An arginine stands out from a short strand of the Runt domain of human Runt-related transcription factor 3 (RUNX3), a positive charge among valine and leucine neighbors. Together with a hydrophobic N-terminal helix and nearby loops, that strand formed the site for a 122-residue nanobody.

Target sequence: SMVDVLADHAGELVRTDSPNFLCSVLPSHWRCNKTLPVAFKVVALGDVPDGTVVTVMAGNDENYSAELRNASAVMKNQVARFNDLRFVGRSGRGKSFTLTITVFTNPTQVATYHRAIKVTVDGPREPRR

Starting nanobody: DVQLVESGGGLVQPGGSLRLSCAASGFTSNIVIMGWFRQAPGKEREFIGAIRWGNGKTFYAVSVKGRFTISRDNSKNTLYLQMNSLRPEDTAVYYCAARALDDRTNRLPPYWGQGTLVTVSS

Modelled complex:
Amino acid sequence: SMVDVLADHAGELVRTDSPNFLCSVLPSHWRCNKTLPVAFKVVALGDVPDGTVVTVMAGNDENYSAELRNASAVMKNQVARFNDLRFVGRSGRGKSFTLTITVFTNPTQVATYHRAIKVTVDGPREPRR
Amino acid sequence: DVQLVESGGGLVQPGGSLRLSCAASGFTSNIVIMGWFRQAPGKEREFIGAIRWGNGKTFYAVSVKGRFTISRDNSKNTLYLQMNSLRPEDTAVYYCAARALDDRTNRLPPYWGQGTLVTVSS
């Protein structure tokens, strides 16, 4: 809902390359196939009918179409919330994925979140305890 | 930094009207969306409505649709809430909120005003 856009639901929104879509900020580095710390959301600033399908693809010059899990969601009240989106494919040493968000209106709309997330087998380094 | 200051709150009789203002200052050219929330004592903050700053598209909560109107004045960077047919249950502190693009990080942190009290009572 618009509550999610204005409220402090993760003061962690980022602009995509499209003026009509915002999305959640992803962690800069993550372990492959691990649940994200906050659900990924796509927020529409223009009218998008409830029930519209939204998908995510991840890729870069090393891995053009990375394997994802749960990479689709449905728009409701201008927000599409992905239930446990996971990045299974790895982004490559020193590289991040760019996310392509596809919103299945007619015509289809596309938004890009550049250099969104680095995904590795080990994930980010943890301090020793 | 975007700074938000609400004004126009006060005491009004049931059936009356009030117009709230929210003046934005600072890096206001980067505002993407602004809107209104309210919070009555002991209750959760409630969304009232919002306006997309660039094109003026408005969105309203069902509870206020038809009674409240959101508008803006781009030249003054001011958001308005016109409240009509006020009821005792509209008594609350009204907050202005915005998200503005931080060019350095490409993020949209939220900003909140300090609130203005509206009391609807005989």

Every structure here, and every verdict on whether binding rose, fell or held, was computed rather than measured. Numbering is sequential along each chain, not an antibody scheme, and residues belong to the binder unless marked as the target's.

At the start, Ile33, Phe37, Phe47 and Phe59 covered the target's helix, while Arg99 hydrogen-bonded to its backbone. In CDR3, Asn106 and Leu108 paired backbone to backbone with target Arg15 and Leu13. In CDR2, Arg52 and Lys57 reached the loop carrying target Leu45 and Asp47. This design was the first reference, the best so far against which a candidate was compared.

## Candidate 1: S29F, W53V, G54L, L101I

Engineered into the reference, S29F, W53V, G54L and L101I preserved predicted binding. Positions 29 and 53 made no lasting contact before or after, and Ile101 lay against target Arg15 as leucine had. Leu54 gained a contact with target Leu45, but Arg52 lost its hydrogen bonds to target Pro19 and Asn20, perhaps offsetting the gain.

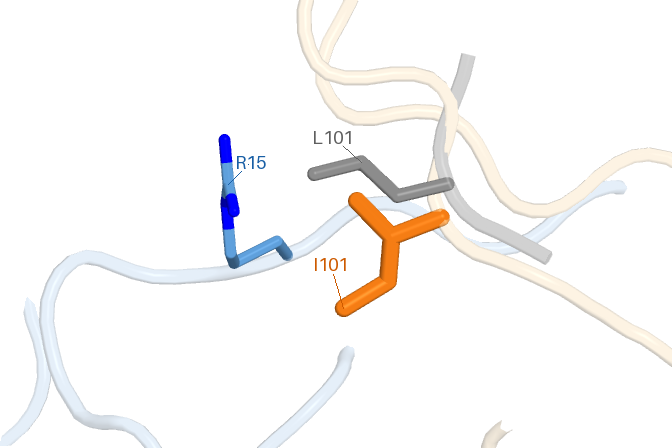
L101I beside target Arg15, with the old side chain gray, the new one orange and the target's residues blue. In every panel, a dashed line is a polar contact in that particular model; only those that persist from model to model count as bonds in the text.

## Candidate 2: S29D, G54L, L101I

With S29D, G54L and L101I in place, the binder matched the reference in predicted binding. Asp29 stayed off the target, as did Leu54 this time, so its earlier contact was not dependable. Ile101 again rested on target Arg15. The starting design remained the reference.

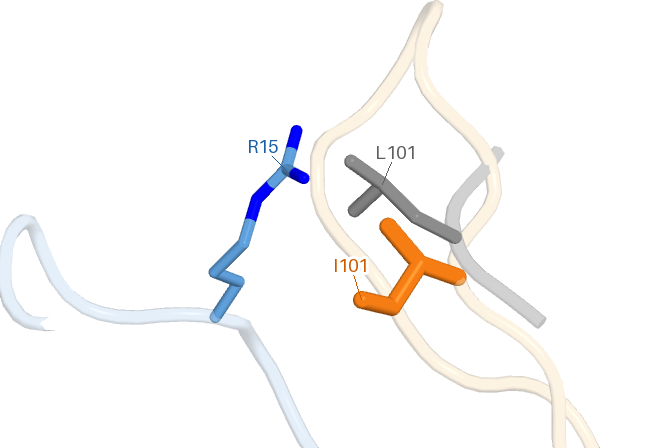
L101I next to target Arg15.

## Candidate 3: F59S, R99I, N106L

The F59S, R99I and N106L variant was predicted to bind far less tightly than the reference. No reliable pose emerged, leaving only the old contacts as clues. Phe59 had covered target Met2, Arg99 had bonded to the backbone of target Val5 and Ala7, and Asn106 had held target Arg15. Losing an aromatic ring and two hydrogen-bonding side chains together may have been too much.

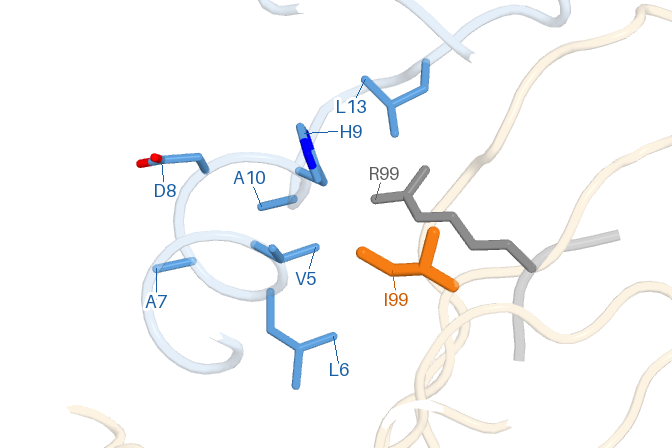
R99I among target Val5, Leu6, Ala7, Asp8 and Leu13.

## Candidate 4: R52L, W53L, N55S, R99K

Adding R52L, W53L, N55S and R99K made little difference to modelled binding. Leu52 gave up arginine's hydrogen bonds but stayed against target Leu45, which Ser55 grazed, and Leu53 remained clear. Lys99 kept the bond to the backbone of target Val5, suggesting that another long, positive donor could stand in for arginine. None of these swaps was kept.

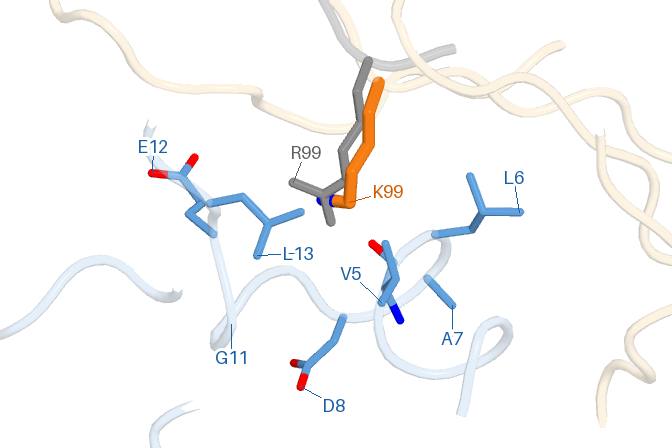
R99K near target Val5, Leu6, Ala7 and Leu13.

## Candidate 5: K57H, R99V, R107W, L108M

With K57H, R99V, R107W and L108M, computed binding came out far weaker than for the reference. The binder could not be placed reliably. Previously, Lys57 had formed a salt bridge with target Asp47, Arg107 had touched target Val25, and Leu108 had nestled against target Val14, Arg15 and Leu22. As in candidate 3, position 99 lost its side-chain donor, a plausible but unproven common cause.

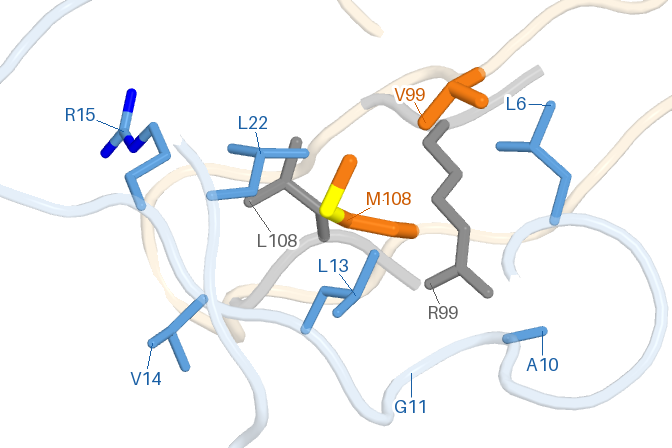
R99V and L108M with target Leu6, Leu13, Val14, Arg15 and Leu22.

## Candidate 6: L101I, N106D

Built into the reference, L101I and N106D tightened predicted binding. Asp106 retained the backbone pairing with target Arg15 and added a salt bridge to it, as did the unchanged Asp103. Ile101 still leaned on that arginine. Since L101I had appeared in two neutral candidates, charge pairing seems the likelier explanation, although N106D was not tested alone. This design became the reference.

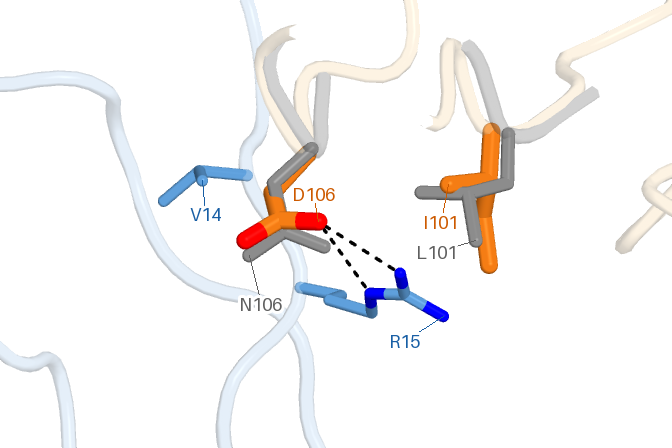
N106D and L101I beside target Val14 and Arg15.

## Candidate 7: T28I, R52E, T58L, P109Q

With T28I, R52E, T58L and P109Q in place, the binder far outperformed the reference in predicted binding. The pose shifted. Glu52 lay against target Met2, whereas arginine had bonded to target Pro19, Asn20 and Leu45. Arg99 gained a salt bridge to target Asp8 and Phe59 reached target Val3, while Lys57 lost its bridge to target Asp47.

Positions 28, 58 and 109 had no stable contact in either design, though they could have influenced loop shape. The contacts do not single out a cause. All four swaps passed into the new reference.

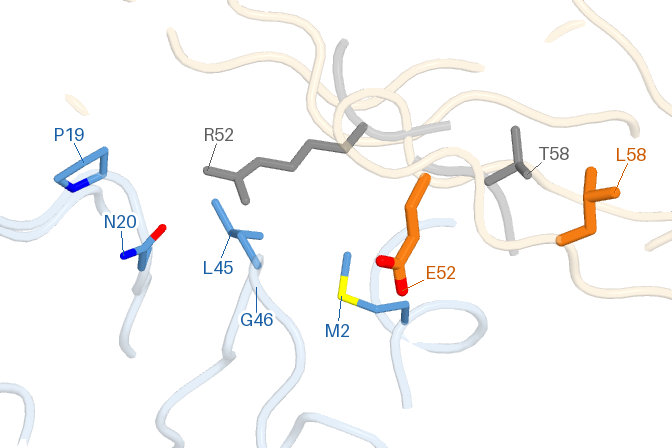
R52E and T58L with target Met2, Pro19, Asn20, Leu45 and Gly46.

## Candidate 8: I101W, D106N, Q109P

The variant carrying I101W, D106N and Q109P was expected to bind far less tightly than the reference. It yielded no trustworthy pose. Ile101 and Asp106 had both contacted target Arg15, while Gln109 had no steady partner. Asn106 and Pro109 simply restored starting residues, which casts suspicion on the bulky tryptophan, though the reversions could have contributed in the shifted pose.

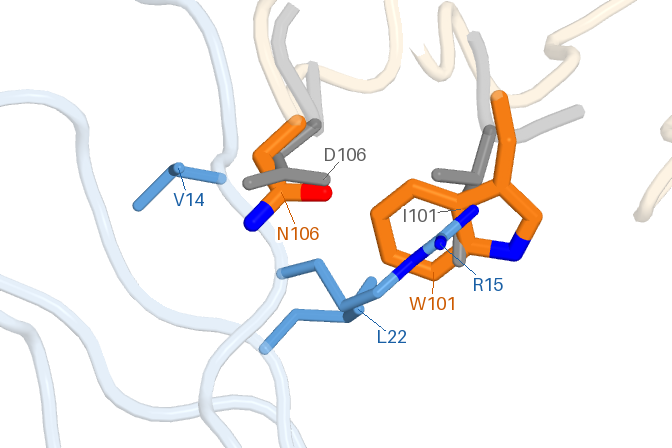
D106N and I101W near target Val14, Arg15 and Leu22.

## Candidate 9: A98W, I101D, D102W, L108V

Adding A98W, I101D, D102W and L108V made modelled binding far weaker, and the binder's placement was uncertain. Tryptophans replaced Ala98 and Asp102, which had only brushed target Leu6 and Arg15, respectively. Ile101, formerly against target Arg15, became charged, and Leu108, formerly against target Leu13 and Leu22, was shortened. Either added bulk or lost hydrophobic packing could have unsettled CDR3.

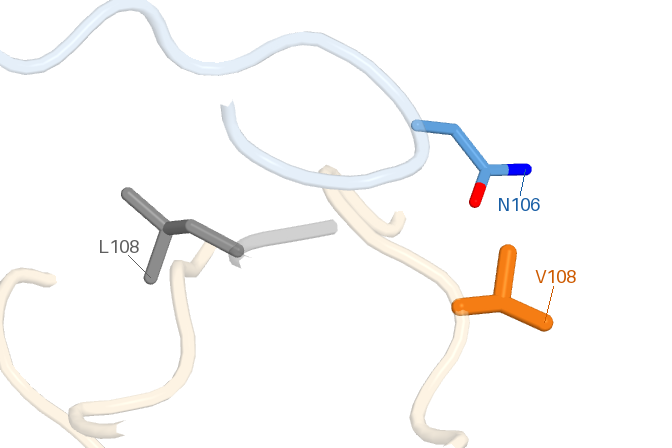
L108V, with the old binder laid onto the new pose and the target's own Asn106 drawn.

## Candidate 10: E52W, F59V, A98L, D102Q

With E52W, F59V, A98L and D102Q, predicted binding came out weaker than for the reference. Trp52 reached beyond target Met2 to target Val5, Val43 and Gln78. Val59 touched target Met2 instead of phenylalanine's partner, target Val3, and positions 98 and 102 stayed marginal. Wider contact evidently did not ensure a better fit, and losing the ring at 59 may have mattered.

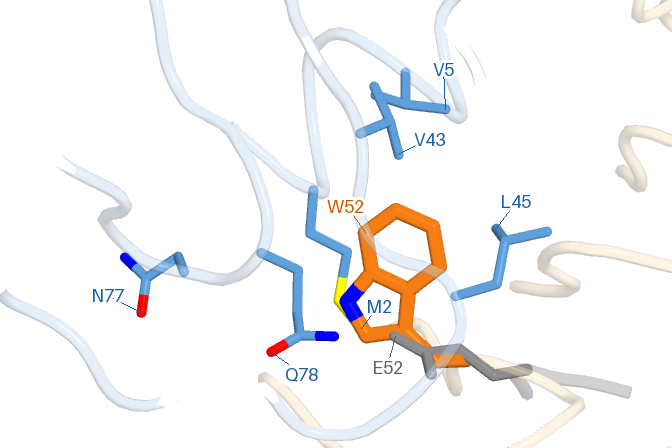
E52W among target Met2, Val5, Val43, Leu45 and Gln78.

## Candidate 11: E52R, D106N

Engineered into the reference, E52R and D106N left predicted binding about the same. Arg52 moved from target Met2 to target Leu45 and, along with Lys57, formed a salt bridge to target Asp47. Asn106 kept the backbone pairing with target Arg15, with a hydrogen bond replacing the salt bridge. Neither acid was therefore indispensable, though gains and losses may have cancelled. The reference retained both.

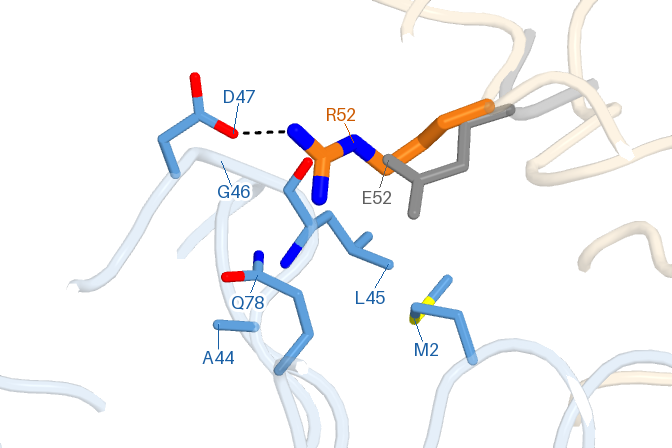
E52R with target Met2, Leu45, Gly46, Asp47 and Gln78.

## Candidate 12: E52L, N55S, D106N

With E52L, N55S and D106N in place, the binder was computed to match the reference. Leu52 kept contact with target Met2 and added target Leu45, a suitable pair for a hydrophobic side chain. Position 55 stayed peripheral. Asn106 again held target Arg15 through hydrogen bonds, which apparently sufficed here.

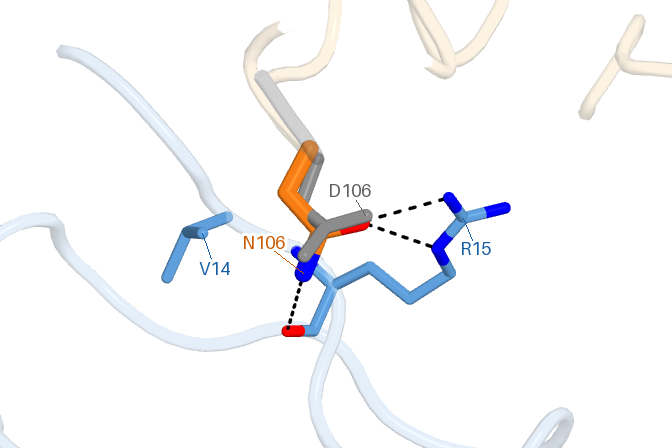
D106N beside target Val14 and Arg15.

## Candidate 13: N30G, E52I, D103E

The N30G, E52I and D103E variant was predicted to bind about as tightly as the reference. Position 30 remained off the interface, and Ile52 spanned target Met2 and Leu45 much as leucine had. Glu103 preserved aspartate's salt bridge to target Arg15, so either acid could reach it.

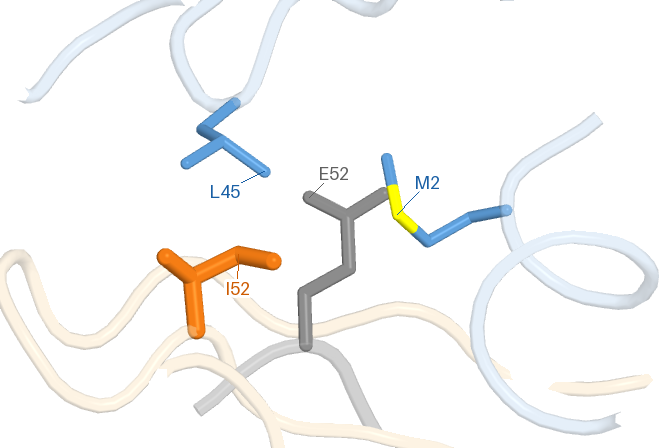
E52I with target Met2 and Leu45.

## Candidate 14: I33L, E52M

Adding I33L and E52M made no appreciable difference to expected binding. Leu33 kept target Met2 and Leu6 and picked up target Val5, while Met52 extended from target Met2 to target Leu45 and Gln78. Arg99 lost its bridge to target Asp8, possibly balancing the extra packing. Candidate 7 remained the reference.

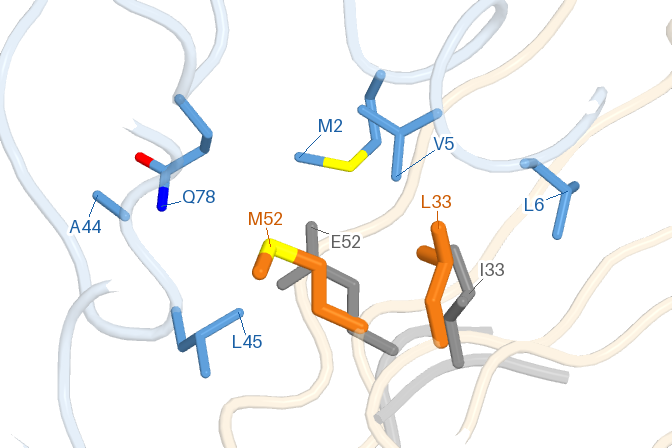
E52M and I33L among target Met2, Val5, Leu6, Leu45 and Gln78.

## Candidate 15: V32I, A100V, D103E

With V32I, A100V and D103E, computed binding came out stronger than for the reference. Ile32 touched target Leu45 as valine had, position 100 still had no lasting contact, and Glu103 maintained the bridge to target Arg15. Elsewhere, Glu52 gained hydrogen bonds to target Gln78 and the backbone of target Gly46, and Lys57 regained target Asp47. The larger residue at 32 may have seated this region better, but no swap was isolated. All three entered the new reference.

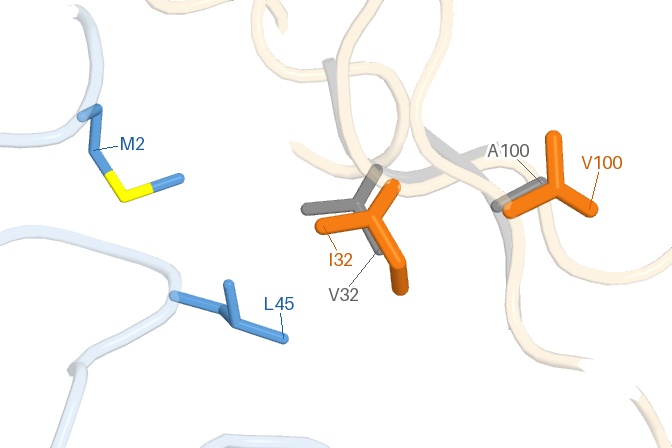
V32I and A100V with target Met2 and Leu45.

## Candidate 16: E52T, F59N, A98W

Introduced into the reference, E52T, F59N and A98W loosened predicted binding. The short Thr52 lost glutamate's hydrogen bonds and only skimmed target Met2 and Leu45. Asn59 gave up phenylalanine's hold on target Met2, and Trp98 scarcely met target Leu6 despite its size. Uncovering the methionine from two sides is a reasonable explanation, and the swaps were dropped.

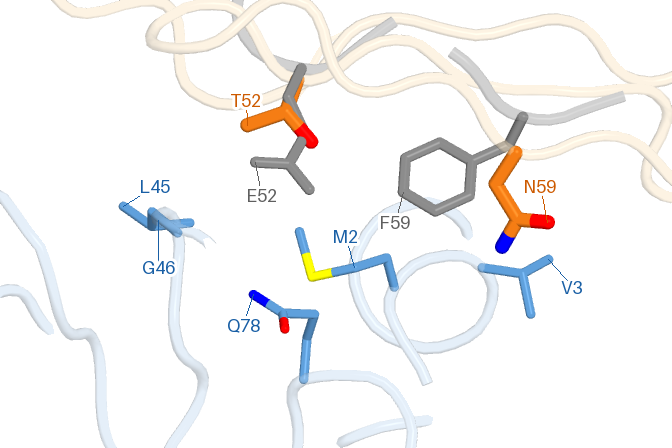
E52T and F59N near target Met2, Val3, Leu45, Gly46 and Gln78.

## What this target wants

Candidate 15 was the best design overall, with far better predicted binding than the start and a confidently modelled interface. It carried T28I, V32I, R52E, T58L, A100V, L101I, D103E, N106D and P109Q.

Final nanobody: DVQLVESGGGLVQPGGSLRLSCAASGFISNIIIMGWFRQAPGKEREFIGAIEWGNGKLFYAVSVKGRFTISRDNSKNTLYLQMNSLRPEDTAVYYCAARVIDERTDRLQPYWGQGTLVTVSS

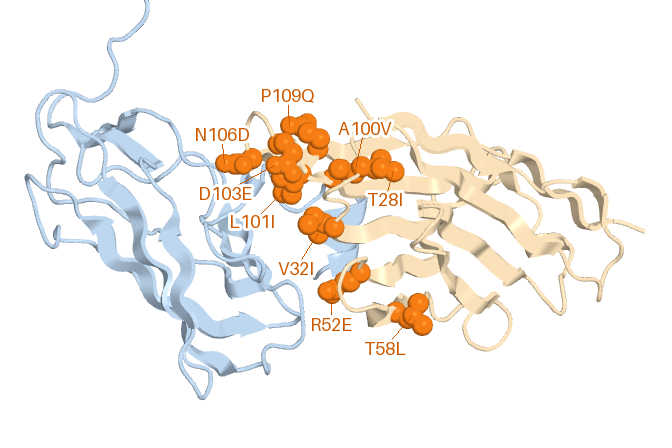
The whole final complex, with the target pale blue, the binder pale orange and side chains that differ from the start as orange spheres.

Around target Arg15, the predictions favored leucine or isoleucine at 101, an acid at 103, and aspartate or asparagine at 106, with residues 106 and 108 pairing to the strand's backbone. Over the target's helix, they favored an aliphatic residue at 33, phenylalanines retained at 37, 47 and 59, and arginine or lysine at 99. Beside target Leu45 and Asp47, the best combination was Ile32, Glu52 and Lys57, although position 52 also accepted arginine and medium-sized hydrophobic residues.

The predictions disfavored every candidate that put a branched hydrophobic residue at 99, replaced Phe59 or Leu108, enlarged Ala98, or placed tryptophan or aspartate at 101. Those swaps always came with others, so each is a warning rather than an established cause.